Researcher: The target is the rRNA maturation RNase YbeY from the Microgenomates group. The site is a largely helical surface with adjoining loops, and the design is a 77-residue minibinder.

Target sequence: MVHLYSTSRYKVNKKNLIDFAQEILNGYYVAQVSALNIIFVGSRKMKKIALDYKGENVALPVLSFSYLHDPIKDTEQVIGEVVICYPQAVLLAAERDKKVEVMMKQLIEHGIKNIFSK

Starting binder: PTEEERIEQFLDNFAEAYRVLRKAAKKNKADLGILRDAMTAFLETGDINYLIDFASRHLGGDADATLAEVAAILASN

Here is the predicted structure of the unmutated complex.
């Protein structure tokens, strides 16, 4: 199960991104009760997250956190989180001459691969 | 138009405006990092004054023409 968290100011096609992320997860043979959180944040919050967890005071376009060895238990087992900095992802898409949705999918795929490579 | 079509149009307009501003910034040897910060603030707030302030401070004589082009792009449907 994929959960996507975004405020209204972060304009994304939630359904399309959730469906894409679910297809990527299906390739990793995860249990049906396993969940992935995708979280859109702004630059200030991303800088804080990067400082707290990487020791870097920069707004990265994506960070991922693997919980495969100690899943967060609720009604589902959260196996990881992919945090995307919305403004950085939008700017990166424009710099690389890509549609924003394509960039978002690439960042999501990268984050999922990182969760499972750790 | 659908919500998805409005989102796509907005993001396309934003990307084109950013390309226009980057071209003008490079021509005027302006700091692309300052432009990136202005675009971030505009994207997060919707306040066009971040772009107006950037152009006025950093694009010299190109400011008015660049802002006119950016405004036309952002108003596109």
């Amino acid at each position: 199960m994929v959960h996507l968290y975004s405020t209204s100011r972060y304009k994304v096609n939630k359904k399309n991104l959730i469906d894409f992320a679910q297809e990527i997860l299906n390739g990793y043979y995860v249990a049906q009760v396993s969940a992935l959180n995708i979280i859109f944040v702004g630059s200030r919050k991303m800088k804080k997250i990067a400082l707290d967890y990487k020791g870097e005071n920069v707004a990265l376009p994506v960070l991922s956190f693997s919980y495969l060895h100690d899943p967060i238990k609720d009604t589902e087992q959260v196996i990881g989180e992919v945090v995307i900095c919305y403004p950085q992802a939008v700017l990166l898409a424009a710099e690389r001459d890509k549609k924003v949705e394509v960039m978002m999918k690439q960042l999501i795929e990268h984050g999922i691969k990182n969760i499972f490579s750790k | 138009p659908t919500e998805e079509e409005r989102i796509e149009q907005f993001l396309d307009n934003f990307a084109e405006a950013y390309r226009v501003l980057r071209k003008a910034a490079k021509k005027n040897k302006a700091d692309l990092g300052i432009l990136r910060d202005a675009m971030t603030a505009f994207l997060e707030t919707g306040d066009i004054n971040y772009l107006i302030d950037f152009a006025s401070r950093h694009l010299g004589g190109d400011a008015d023409a660049t802002l006119a082009e950016v405004a036309a792009i952002l108003a596109s449907n």

Modeller: The structures are predictions, and the outcomes come from computed interface scores, not laboratory measurements. Each round mutates the reference, meaning the best design so far.

Researcher: How does the starting binder fare with I7K, A15I and R22P?

Modeller: It ranks far worse, and no reliable complex is predicted. In the binder's first helix, I7 originally rests against target K11 and A15 against target A94, while R22 grazes target E95. Lysine could repel K11, isoleucine could crowd A94 and proline could break the helix, but their effects cannot be separated.

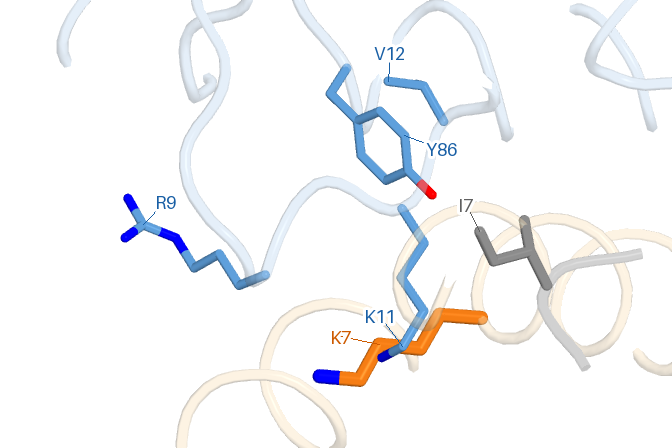
I7K is overlaid on the reference pose near target K11 and V12, with the old side chain gray, the new one orange and target residues blue. The close-ups each come from a single predicted structure, whose polar contacts are dashed; the description keeps to bonds found in a majority of the models.

Researcher: What about E4G with I7M?

Modeller: That ranks far better and becomes the reference. Methionine keeps the contact with target K11 and adds V12. Glycine gives up a hydrogen bond to target N13, but binder E8 now bonds to target N13 and N16. Removing one glutamate may make room for another to sit better. Binder L11 and F14 lose some hydrophobic packing along the way, and neither mutation is tested alone.

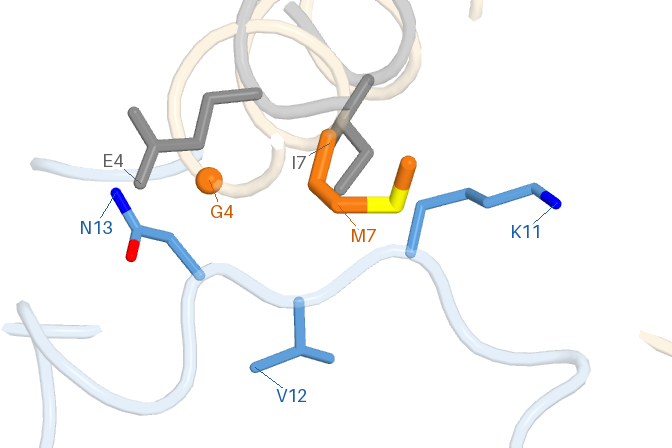
I7M and E4G are shown with target K11, V12 and N13.

Researcher: On that reference, what do M7D, E8S and Y18N do?

Modeller: The variant is inferior by the score. Serine bonds to target E101 but loses the hydrogen bonds to N13 and N16. Asparagine retains contact with target L91 and A94 but not tyrosine's bond to E95. Aspartate still meets target K11 and V12, though its charge probably suits the valine poorly.

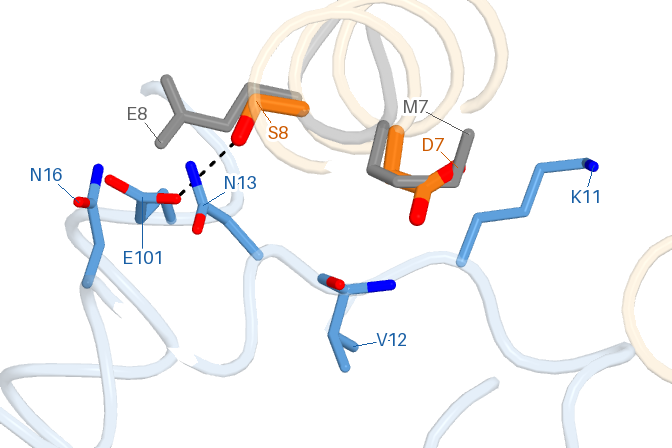
E8S and M7D appear beside target K11, V12, N13, N16 and E101.

Researcher: And Y18R with L43W?

Modeller: Far worse, with no dependable placement of the binder. In the reference, Y18 lies across target L91, A94 and E95, and L43, in the second helix, meets target P87, V90 and L91. Tryptophan may be too bulky for that patch, while arginine would bring charge to a largely nonpolar contact.

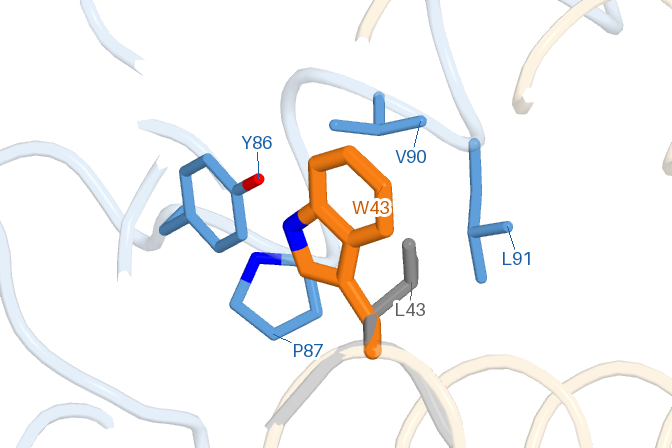
L43W is overlaid on the reference pose among target Y86, P87, V90 and L91.

Researcher: How do G4L, Y18V and R36M compare?

Modeller: They rank far worse, and the new contacts are too uncertain to describe. The reference's G4 only brushes target N13, while R36, in the second helix, hydrogen-bonds to target Q88 and forms a salt bridge with E95. Methionine cannot replace those polar links, valine lacks tyrosine's reach, and leucine might crowd N13.

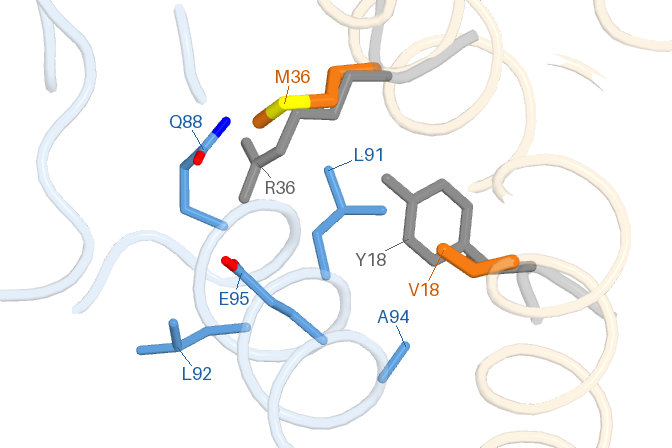
Y18V and R36M are shown with target Q88, L91, A94 and E95.

Researcher: What happens with E5K and R36F?

Modeller: The score places this pair far below the reference. Phenylalanine leans on target Q88 and L91 without arginine's polar bonds, although binder R22 takes up a salt bridge to target E95. Position 5 loses its faint contact with target N13. Elsewhere, hydrogen bonds disappear between binder E8 and target N16, and between binder R19 and the target K98 backbone, suggesting a wider disturbance of the fit.

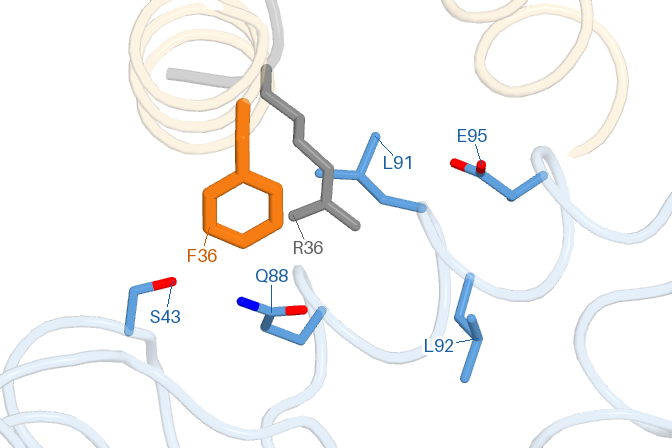
R36F appears with target Q88, L91 and E95.

Researcher: What about F14W, A15F and R19Y, all in the first helix?

Modeller: This round ranks far worse and yields no trustworthy complex. Beforehand, F14 touches target K11, A15 sits against target A94, and R19 bonds to the backbone of target A94 and K98 while pairing with D97. Tyrosine cannot reproduce that charged network, and a ring in place of alanine may push the helices apart.

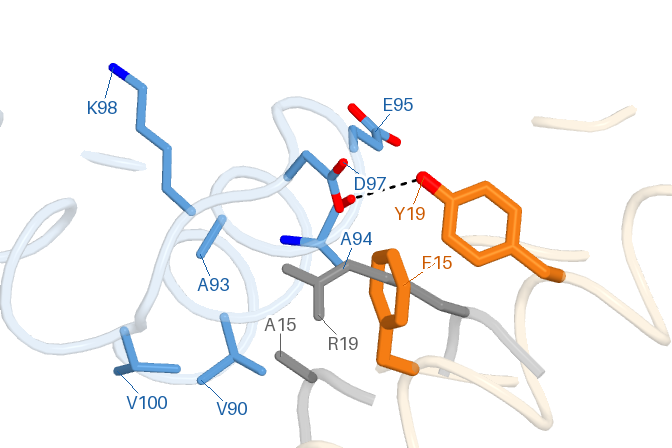
A15F and R19Y are shown near target A94, D97 and K98.

Researcher: And F14L, R36E and A72R?

Modeller: They rank about the same, so the reference stays. Glutamate keeps contact with target L91 but loses arginine's polar bonds and sits near the like charge of E95. Leucine only skims target Y86 and V90, and position 72, in the fourth helix, has no steady contact. Binder Y18 loses its bond to target E95, while binder R19 gains one to the target A93 backbone. Arginine at 36 thus appears dispensable.

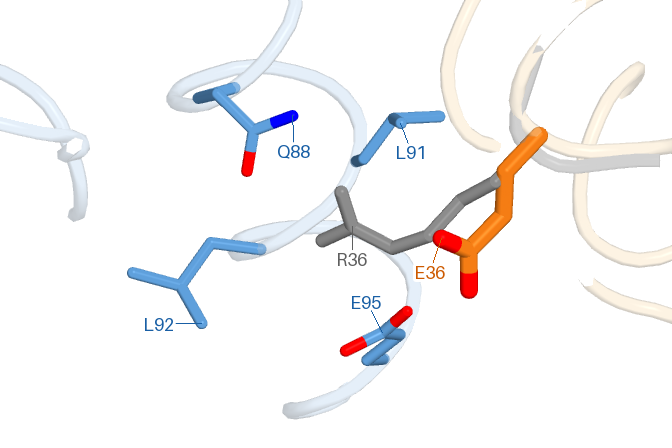
R36E is drawn beside target Q88, L91, L92 and E95.

Researcher: Where do L11E, Y18E and R22Y land?

Modeller: Far lower in the ranking, without a credible binding geometry. Binder L11 normally nestles among target K11, Y86, V100 and M104, a mostly hydrophobic setting where burying a charge is probably costly. Binder Y18 and R22 both touch target E95, so adding an acid and removing a base there could compound the problem.

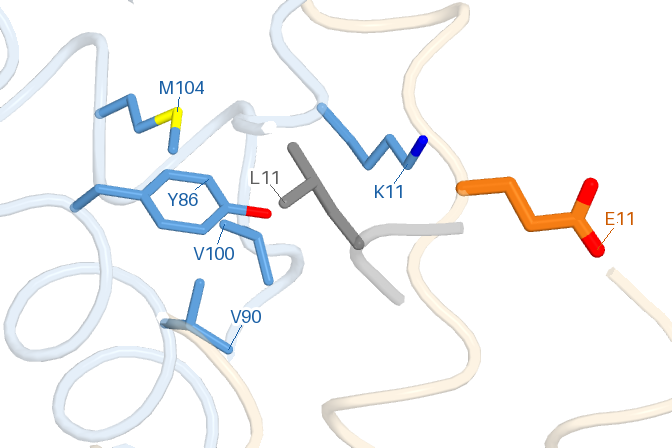
L11E is overlaid on the reference pose among target K11, Y86, V100 and M104.

Researcher: What do M7I, F10M and R36S give?

Modeller: A design superior by the score, and all three carry forward. Isoleucine holds target K11 and V12 as methionine does. Position 10 loosens its contact with target K11, and serine scarcely reaches target L91. Binder R19 gains a bond to the target A93 backbone and binder E44 gains packing against target Y10, while binder Y18 lets go of target E95. The binder may settle more favorably, but the contacts do not single out a cause.

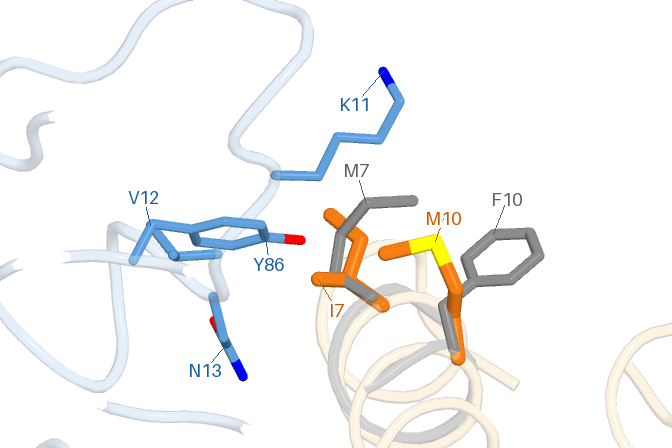
M7I and F10M appear with target K11, V12, N13 and Y86.

Researcher: From this reference, how about T40F and L43K?

Modeller: That ranks far worse, leaving the binder's placement unresolved. Both original residues press on target P87, and L43 also meets target V90. Phenylalanine may overfill threonine's space, and lysine would put a charge against nonpolar side chains.

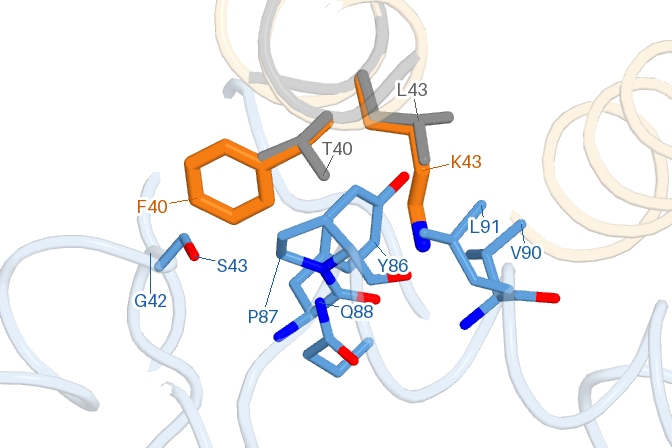
T40F and L43K are overlaid on the reference pose near target P87 and V90.

Researcher: And A15P with L43Q?

Modeller: Also far inferior, with no reliable model of the complex. Proline likely distorts the first helix where alanine meets target A94, and glutamine offers a polar amide where leucine covers target P87 and V90. Either could be responsible.

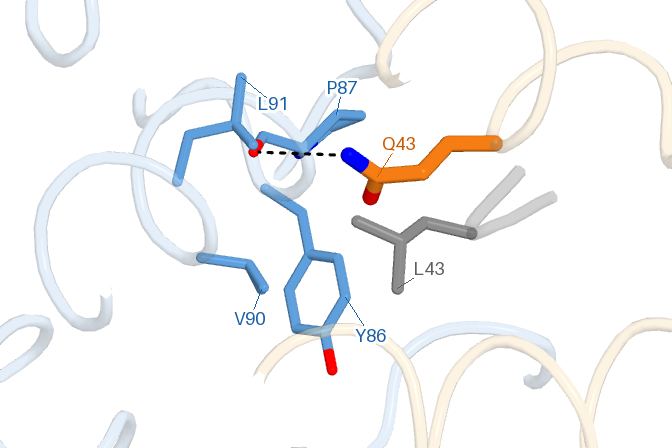
L43Q is shown with target Y86, P87, V90 and L91.

Researcher: What comes of L11I, A15T and E44N?

Modeller: They rank far worse. Isoleucine keeps target V100 but loses Y86 and M104, suggesting that shape matters at 11 as well as hydrophobicity. Threonine touches target V90 besides A94. Asparagine bonds to target R9 and Y10, giving up glutamate's packing on Y10 and P87 and its bond to the target S43 backbone. The new contacts apparently do not compensate.

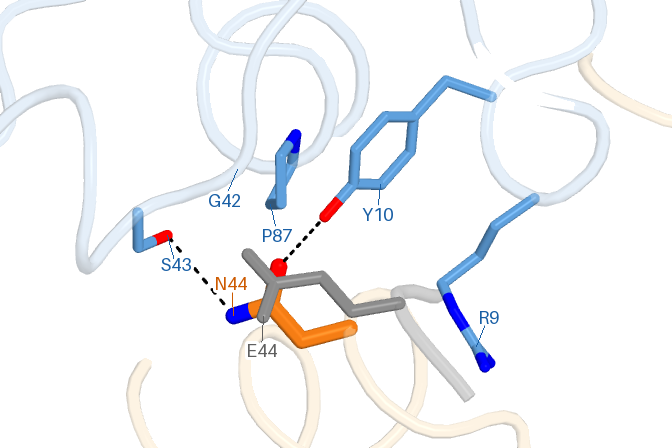
E44N appears among target R9, Y10, S43 and P87.

Researcher: How do M10N, F14M and A72R fare?

Modeller: They come out roughly level and are not kept. Position 10 loses its glancing contact with target K11 and Y86, position 14 still just brushes target Y86 and V90, and 72 stays out of contact. These positions seem to contribute little here.

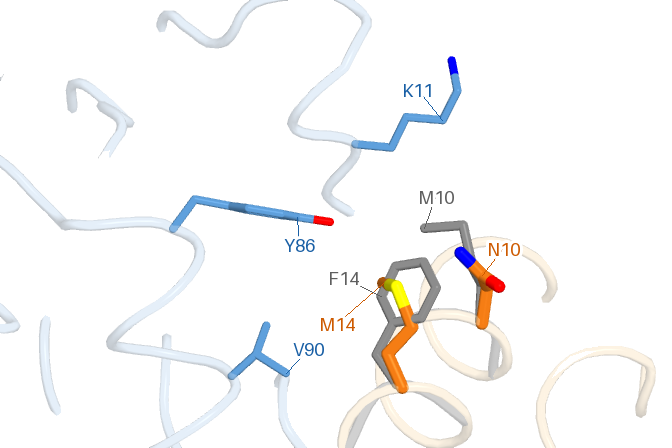
F14M and M10N are drawn with target K11, Y86 and V90.

Researcher: What about F14M, Y18F and A71K?

Modeller: The ranking is essentially unchanged, and the reference stands. Phenylalanine covers target L91 and A94 as tyrosine does, suggesting that the ring suffices without its hydroxyl. Methionine only grazes target V90, and position 71, in the fourth helix, makes no lasting contact either way.

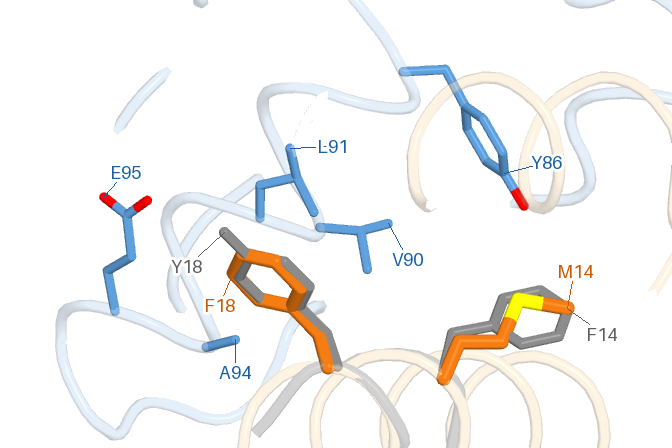
Y18F and F14M appear near target V90, L91 and A94.

Researcher: And F14L, K29G and S36E?

Modeller: They about tie with the reference, which is retained. Leucine remains marginal at target Y86 and V90, and loop position 29 has no steady contact. Glutamate meets target L91 more fully than serine but approaches the negative E95, so the effects may cancel.

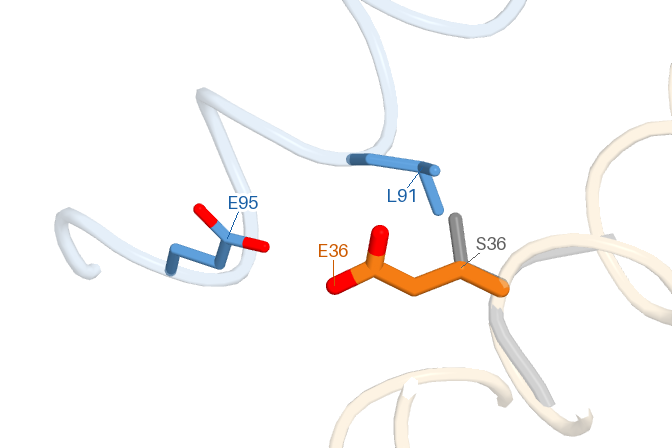
S36E is shown beside target L91 and E95.

Researcher: Which design ranks highest overall?

Modeller: The one from the M7I, F10M and R36S round, which ranks far better than the start. Position 7 is back to isoleucine, so its net mutations are E4G, F10M and R36S.

Its sequence: PTEGERIEQMLDNFAEAYRVLRKAAKKNKADLGILSDAMTAFLETGDINYLIDFASRHLGGDADATLAEVAAILASN

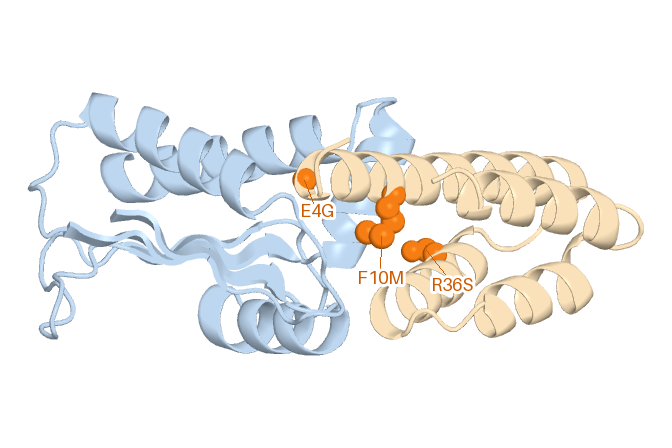
The whole complex shows the target in pale blue and the binder in pale orange, with side chains that differ from the start as orange spheres.

Researcher: What does this target want from a binder?

Modeller: The predictions favor a closely fitted hydrophobic face on two helices. That means isoleucine or methionine at 7 against target K11 and V12, leucine at 11 against target Y86, V100 and M104, a small alanine at 15 against target A94, and an aromatic ring at 18 over target L91 and A94. Binder M39, T40 and L43 complete the face over target P87, V90 and L91.

Around it, they favor long polar side chains: binder E8 for target N13 and N16, binder D12 for the target V100 backbone, binder R19 for target D97 and the nearby backbone, and binder E44 for the target S43 backbone. The top design has small residues at 4 and 36, while 10, 14, 29, 71 and 72 tolerate some change.

Because the mutations come in groups, individual preferences remain inferences. The predictions argue against charged or polar residues at 11 and 43, extra bulk at 15, 40 and 43, losing the ring at 18 or the arginine at 19, and proline within the first helix.